The target is a four-helix bundle copper-binding protein from Pseudomonadota.

Target sequence: MSQSSHSEHATQTCIDACNLCHQICLHTAMTHCIETSGKHVKAKHLRLMINCAEICQTTGNFQLTGSHFLPRLYELCAEICEACAAECDEIGDMNDCAVACQKCADRCRQMLGAQQ

Starting binder: NQKELNEALAKDLREAAKKLKKKDPDSKEAKLLAETIEFYAKAYTSKDHKKYFAKARKVLQKYIKELEKQ

This is the structural model for those sequences.
Amino acid sequence: MSQSSHSEHATQTCIDACNLCHQICLHTAMTHCIETSGKHVKAKHLRLMINCAEICQTTGNFQLTGSHFLPRLYELCAEICEACAAECDEIGDMNDCAVACQKCADRCRQMLGAQQ
Amino acid sequence: NQKELNEALAKDLREAAKKLKKKDPDSKEAKLLAETIEFYAKAYTSKDHKKYFAKARKVLQKYIKELEKQ
Repeated sequence: MSQSSHSEHATQTCIDACNLCHQICLHTAMTHCIETSGKHVKAKHLRLMINCAEICQTTGNFQLTGSHFLPRLYELCAEICEACAAECDEIGDMNDCAVACQKCADRCRQMLGAQQ
Repeated sequence: NQKELNEALAKDLREAAKKLKKKDPDSKEAKLLAETIEFYAKAYTSKDHKKYFAKARKVLQKYIKELEKQ
């Protein structure tokens, strides 16, 4: 009973992190990065930002439906979010995006560990 | 509350597209990017959200391909 309640909270917290990361990545890529130009709009970076936004949205949606594929999705989402956070930090001027990506990755890895 | 966040995001995206079109009105690259942004904005405010996310990705793919040729 209390274990189920904690699992529901952890799941909702991960969903919220996924949704926030999705929105921040897409907003940052389509507004800030495009306007800033230069390193911010290299094909590799834009692709990673959009891939991150998409995997976060998909992971959030799969959690809402209780997908049996979640362990593989959490792993992939965490990897992509970590890569996106690292690249945002390397390029600079994307701190909010980097923080949201790292938080989403951490939540996905926490969910993965809890499922064992 | 998610509806409000989506509407705020869509507003920002529409403003970004408008600014881009004003800055580079004849640029093919700017037109592709503005169209991409506009489809993302529509995705957040339309009941057909999956349709508009797919349209945005398709136009963005064209833009990224153009970038990679340079």

Every structure and outcome here is a computed prediction, untested by experiment.

## Design 1: L33I

Binder L33, in helix 2, rests against target I34. What does L33I do?

It is predicted to strengthen binding greatly, and becomes the incumbent, the best design so far. I33 touches both target M30 and I34, and binder Y63 now reaches I34 too. The branch nearer the backbone probably fits this hydrophobic patch better, although a few contacts disappear elsewhere.

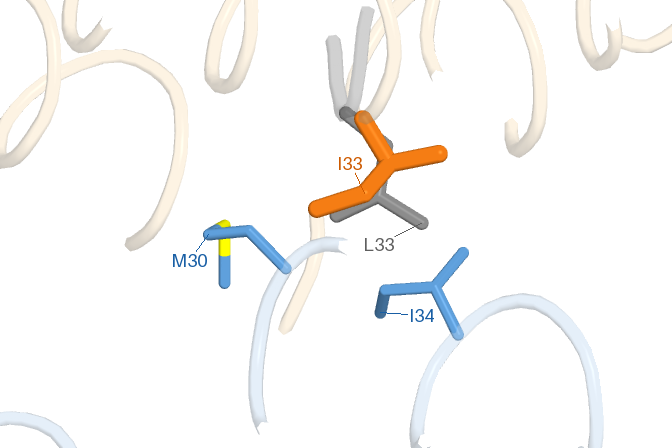
L33I beside target M30 and I34, with the old side chain gray, the new one orange and target residues blue. Each close-up shows one of several predicted models, with close polar atoms joined by dashes; a bond that most other predictions lack is treated as absent in the text.

## Design 2: L60K, Y63L

In binder helix 3, L60 contacts target I50, while Y63 contacts target I34 and L46. How do L60K and Y63L fare together?

The design ranks far lower, with no reliable bound arrangement. A charge amid hydrophobic residues and the loss of a broad ring are both plausible causes.

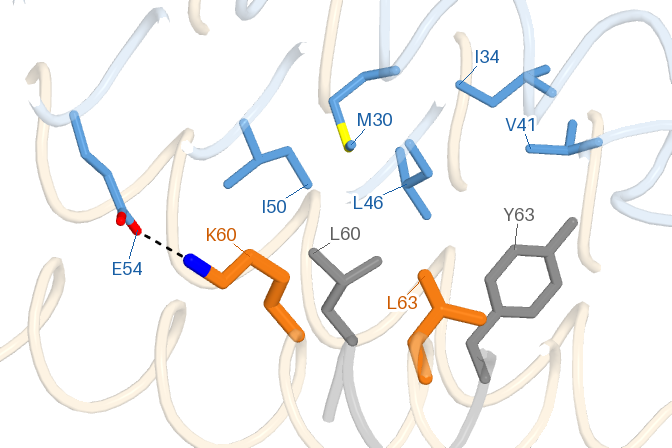
L60K and Y63L near target I34, L46 and I50.

## Design 3: Q2I, L60E

Binder Q2, in helix 1, grazes target N19 and Q23, and L60 lies on target I50. What follows from Q2I with L60E?

The modelled interaction gets weaker. I2 only brushes Q23, while E60 stays against I50, where a carboxylate probably pays for shedding water.

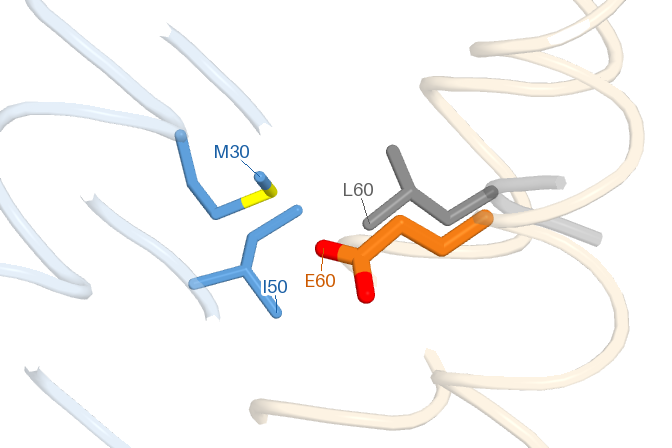
L60E beside target M30 and I50.

## Design 4: L9I, I64L

Binder L9, in helix 1, touches target Q23 and H27; I64, in helix 3, touches target A43 and R47. Where do L9I and I64L leave the design?

It scores above the incumbent and replaces it. I9 keeps only Q23, while L64 trades R47 for L46 and binder L67 settles against A43. Better hydrophobic packing by helix 3 may be responsible, but neither replacement is tested alone.

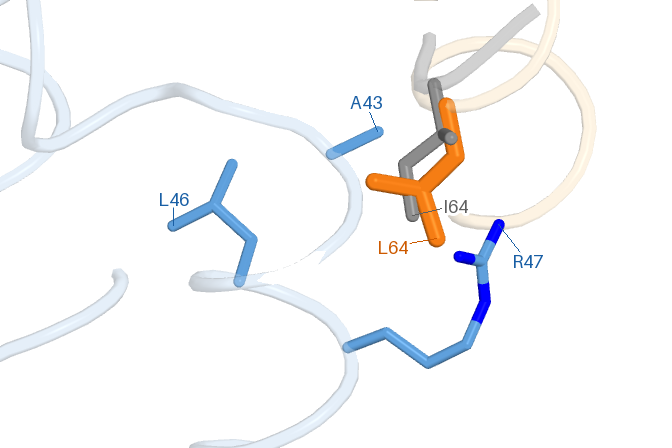
I64L beside target A43, L46 and R47.

## Design 5: I9Y, D12K

Along binder helix 1, I9 meets target Q23 and D12 hydrogen-bonds to target H27. What is the effect of I9Y with D12K?

The pair is predicted to weaken binding. Y9 reaches both Q23 and H27, but K12 merely skims target T31. Losing the aspartate's hydrogen bond may outweigh the added packing, or the ring itself may fit poorly.

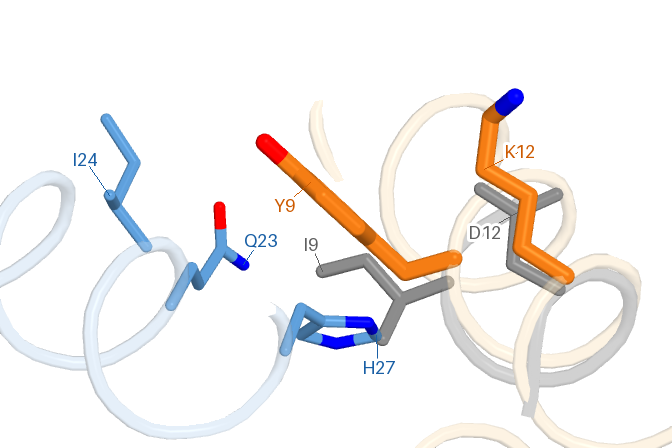
I9Y and D12K near target Q23 and H27.

## Design 6: Y44P, L60F

Binder Y44, in helix 2, hydrogen-bonds to target H22 and leans on target L26, while L60 touches target I50. What happens with Y44P and L60F?

The result scores far below the incumbent. F60 adds target L46, but P44 makes no lasting contact. Proline, which also disrupts helices, is the likelier culprit.

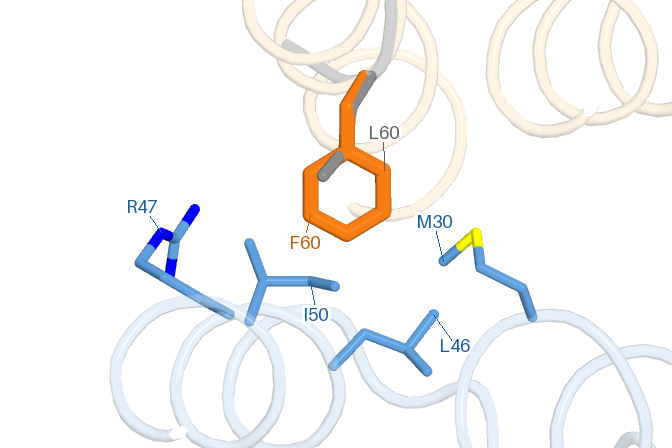
L60F beside target L46 and I50.

## Design 7: F53M, L64I

In binder helix 3, F53 lies against target H22 and Q57, and L64 against target A43 and L46. Do F53M and L64I change the ranking?

It stays about level, and the incumbent remains. Both new side chains touch the target only lightly. A new hydrogen bond from binder H49 to Q57 may compensate.

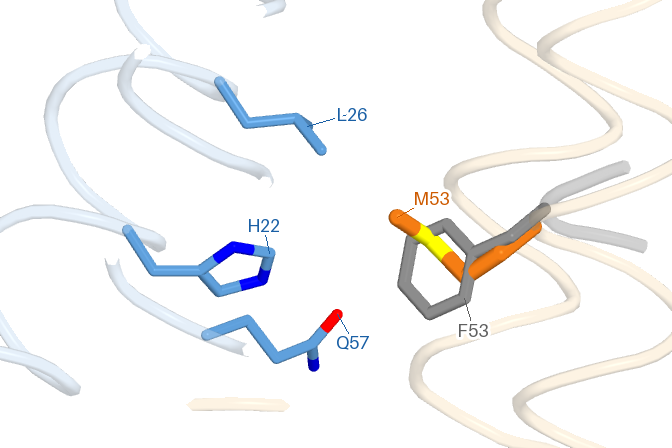
F53M near target H22, L26 and Q57.

## Design 8: I33F, Y44H

Binder I33 covers target M30 and I34, and Y44 engages target H22 and L26. How does I33F with Y44H compare?

The modelled interaction gets much weaker. F33 extends to target L46, but H44 loses the hydrogen bond and hardly reaches L26. The salt bridge from binder K19 to target E35 also goes, so the bulky phenylalanine may be shifting the helices.

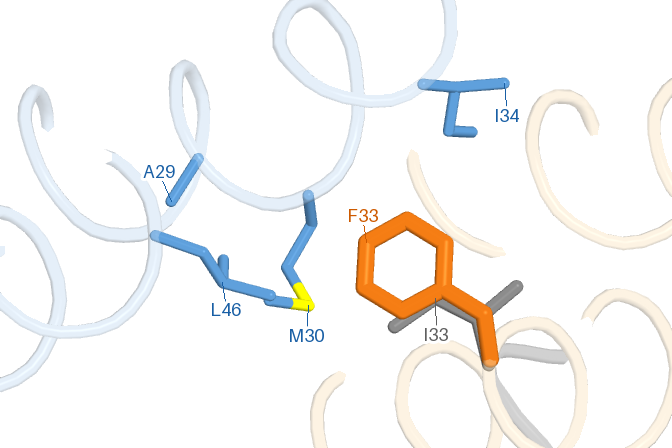
I33F beside target M30, I34 and L46.

## Design 9: Y44Q, L64V

With binder Y44 on target H22 and L26, and L64 on target A43 and L46, what comes of Y44Q and L64V?

The design ranks much lower. Q44 only grazes target Q23 and L26, and V64 only grazes target A43 and R47. Thinner hydrophobic packing at both sites is the likely cost.

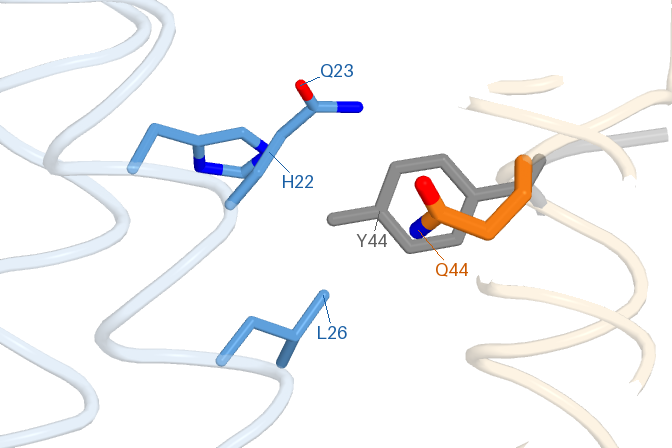
Y44Q near target H22, Q23 and L26.

## Design 10: I33T, E68H

Binder I33 contacts target M30 and I34. E68, ending helix 3, touches target A43 and forms a salt bridge with target R47. What do I33T and E68H do?

They are predicted to weaken binding sharply. The smaller, polar T33 loses M30, and H68 keeps A43 without the salt bridge. Either loss could account for the drop.

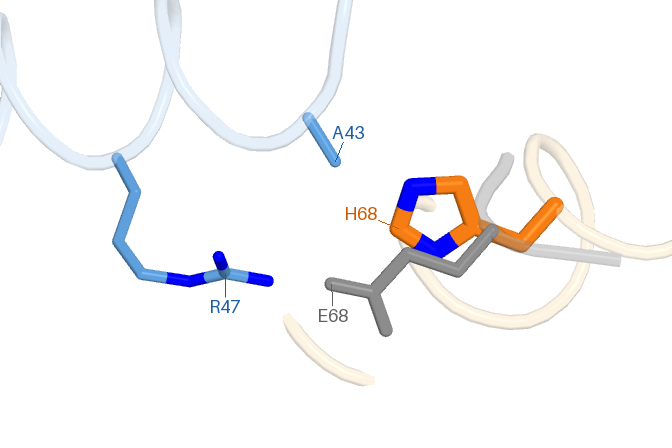
E68H beside target A43 and R47.

## Design 11: L20V, Y44L

Binder L20, in helix 1, rests on target I34, and Y44 contacts target H22 and L26. How does L20V with Y44L rank?

It roughly ties with the incumbent, which stays. V20 scarcely reaches I34, while L44 holds L26 without a hydrogen bond, and helix 1 gains contacts near its start. Hydrophobic cover of L26 therefore seems more important than bonding to H22.

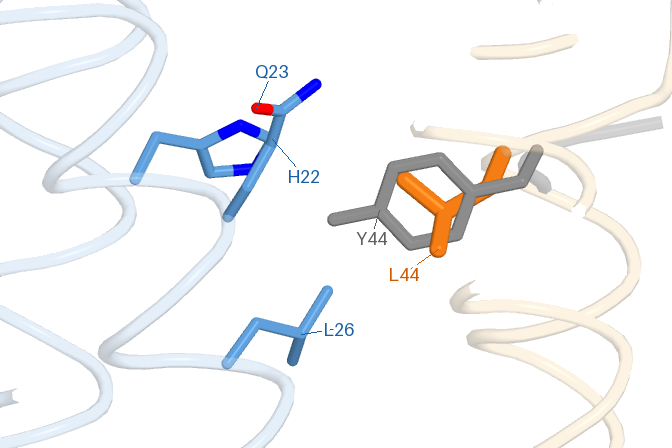
Y44L near target H22, Q23 and L26.

## Design 12: I37Q, L60F

Binder I37, in helix 2, touches target M30, and L60 touches target I50. What results from I37Q with L60F?

The modelled interaction gets stronger, making this the incumbent. Q37 stays against M30 and hydrogen-bonds to its backbone, while F60 spans target M30, L46 and I50. A satisfied amide and a broader hydrophobic surface could both contribute. This also supports blaming proline in design 6.

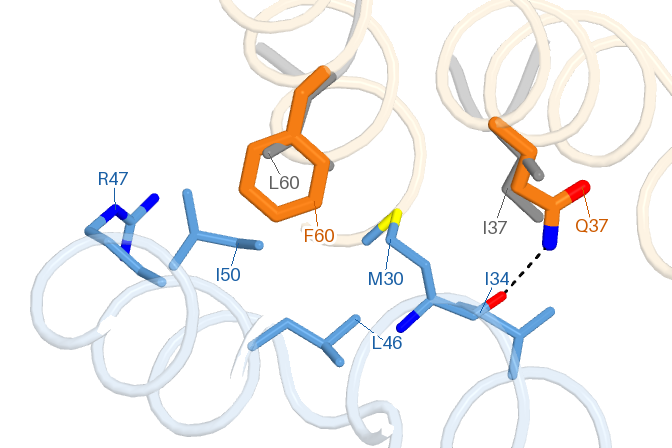
I37Q and L60F near target M30, L46 and I50.

## Design 13: I9F, I33L

Binder I9 now meets target Q23 and H27, and I33 meets target M30 and I34. What about I9F with I33L?

The design scores far below the incumbent. F9 moves from Q23 to target L26, and both L33 and binder F60 lose M30. Undoing the first replacement probably explains much of this, though the ring may add to it.

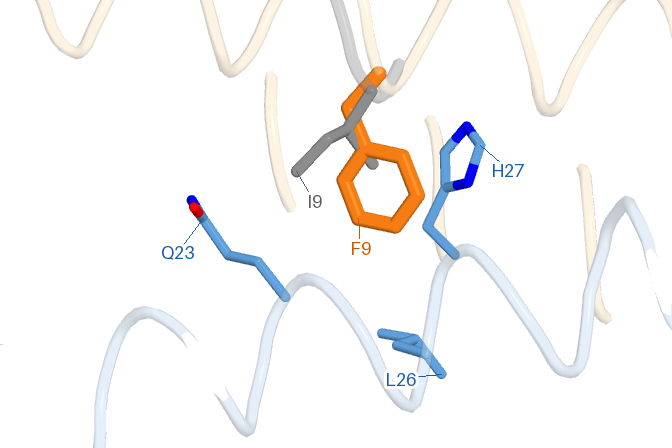
I9F beside target Q23, L26 and H27.

## Design 14: L13E, Y44K

Binder L13, in helix 1, sits on target M30, and Y44 on target H22 and L26. What happens under L13E and Y44K?

The ranking falls steeply, and no dependable complex emerges. Both replacements bring charges to hydrophobic contacts, where burial is probably costly.

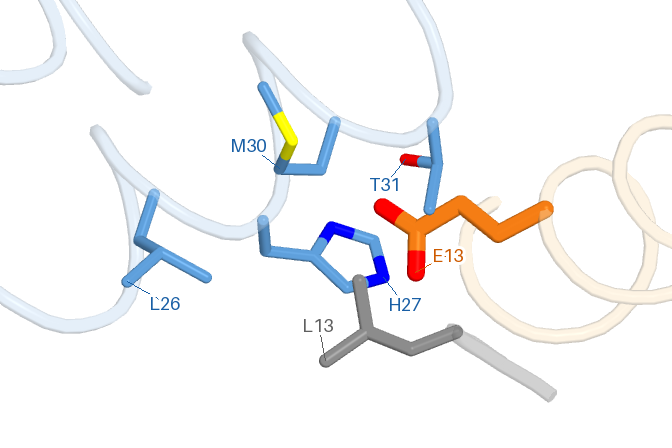
L13E, laid onto the incumbent's pose, near target L26, H27, M30 and T31.

## Design 15: L13V, Y44L

Starting again from binder L13 on target M30 and Y44 on target H22 and L26, how do L13V and Y44L fare?

Predicted binding is essentially unchanged, so the incumbent stays. V13 touches M30 and target T31, L44 keeps L26, and binder Q2 and L5 gain contacts. Smaller side chains appear acceptable here when they remain hydrophobic.

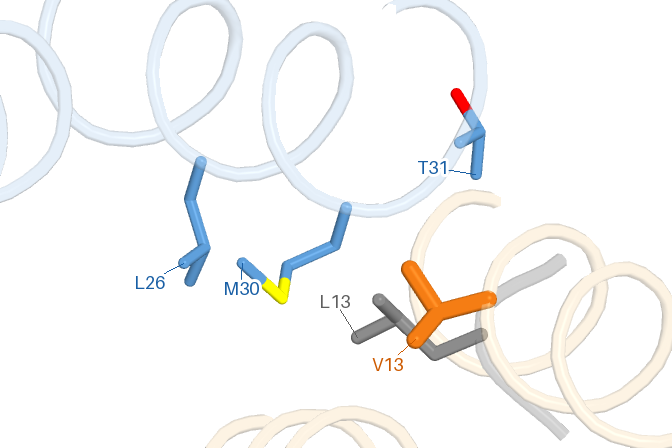
L13V beside target L26, M30 and T31.

## Design 16: L20F, F60I

Binder L20 contacts target I34, while F60 spans target M30, L46 and I50. What is the effect of L20F with F60I?

The modelled interaction becomes far weaker. F20 still touches I34, but I60 keeps only M30. Leaving L46 and I50 less covered is the likely reason, though crowding by F20 cannot be excluded.

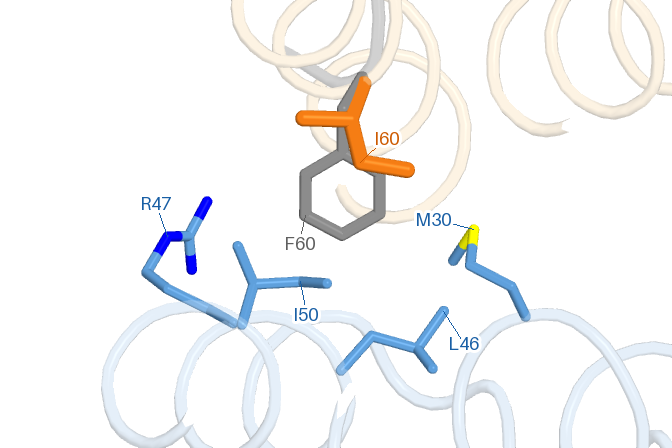
F60I near target M30, L46 and I50.

## Design 17: Y40L, E68M

Binder Y40, in helix 2, lies across target L26 and M30, and E68 pairs with target R47. Where do Y40L and E68M lead?

The design ranks far lower. L40 keeps both partners, but binder L13 and I33 lose M30, suggesting that the ring supports neighboring packing. M68 also gives up the salt bridge, so the blame cannot be divided.

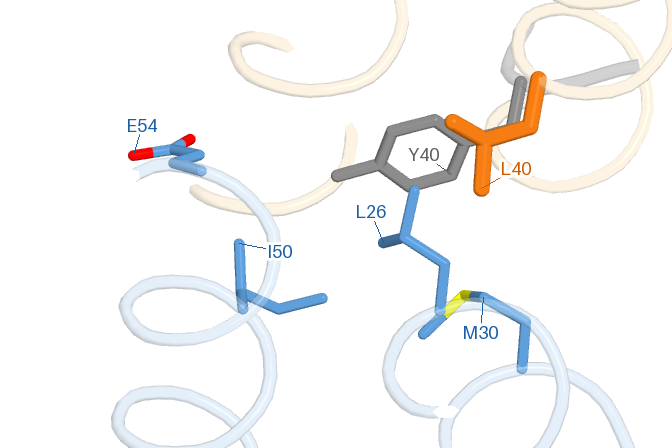
Y40L beside target L26 and M30.

## Design 18: L13E, R57E

Binder L13 touches target M30, and R57, in helix 3, forms a salt bridge with target E54. What do L13E and R57E do?

They are predicted to weaken binding greatly. E13 puts a charge against M30, and E57 brings another acid close to E54. Both the burial and the repulsion probably hurt.

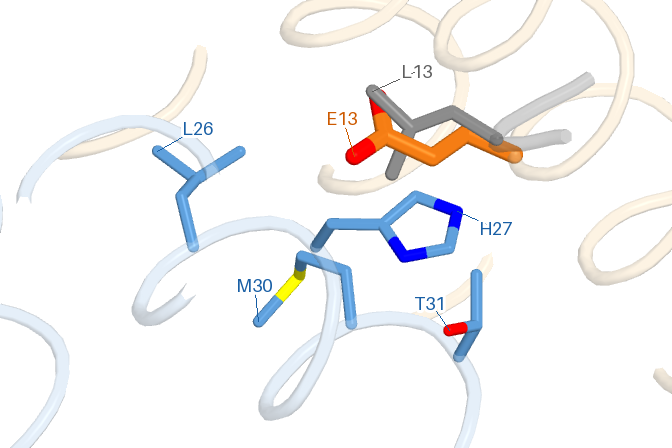
L13E beside target L26, H27, M30 and T31.

## What the target wants

The best overall is design 12, which carries L9I, L33I, I37Q, L60F and I64L and ranks far above the start.

Final binder: NQKELNEAIAKDLREAAKKLKKKDPDSKEAKLIAETQEFYAKAYTSKDHKKYFAKARKVFQKYLKELEKQ

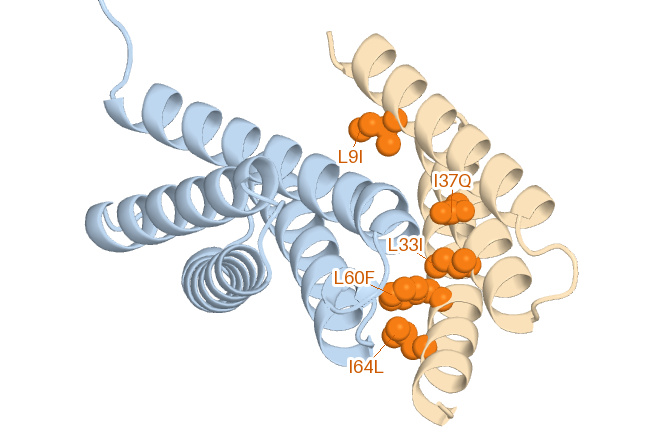
The final complex, with the target pale blue, the binder pale orange and side chains that differ from the start as orange spheres.

The predictions favor close hydrophobic packing over target L26, M30, I34, L46 and I50. Isoleucine at binder position 33 has the clearest support, being the only replacement tested alone. The paired replacements point to phenylalanine at 60, tyrosine at 40, leucine or valine at 13, tyrosine or leucine at 44, and aliphatic side chains at 9, 20 and 64.

They also favor matched polar contacts: binder Q37 with the backbone of target M30, D12 with target H27, and the salt bridges from K19, R57 and E68 to target E35, E54 and R47, respectively.

The predictions argue against charges at binder positions 13, 44 and 60, proline, histidine or glutamine at 44, aromatic rings at 9 and 33, and an acid facing target E54. Each of these appears only alongside another replacement, so its individual cost remains an inference.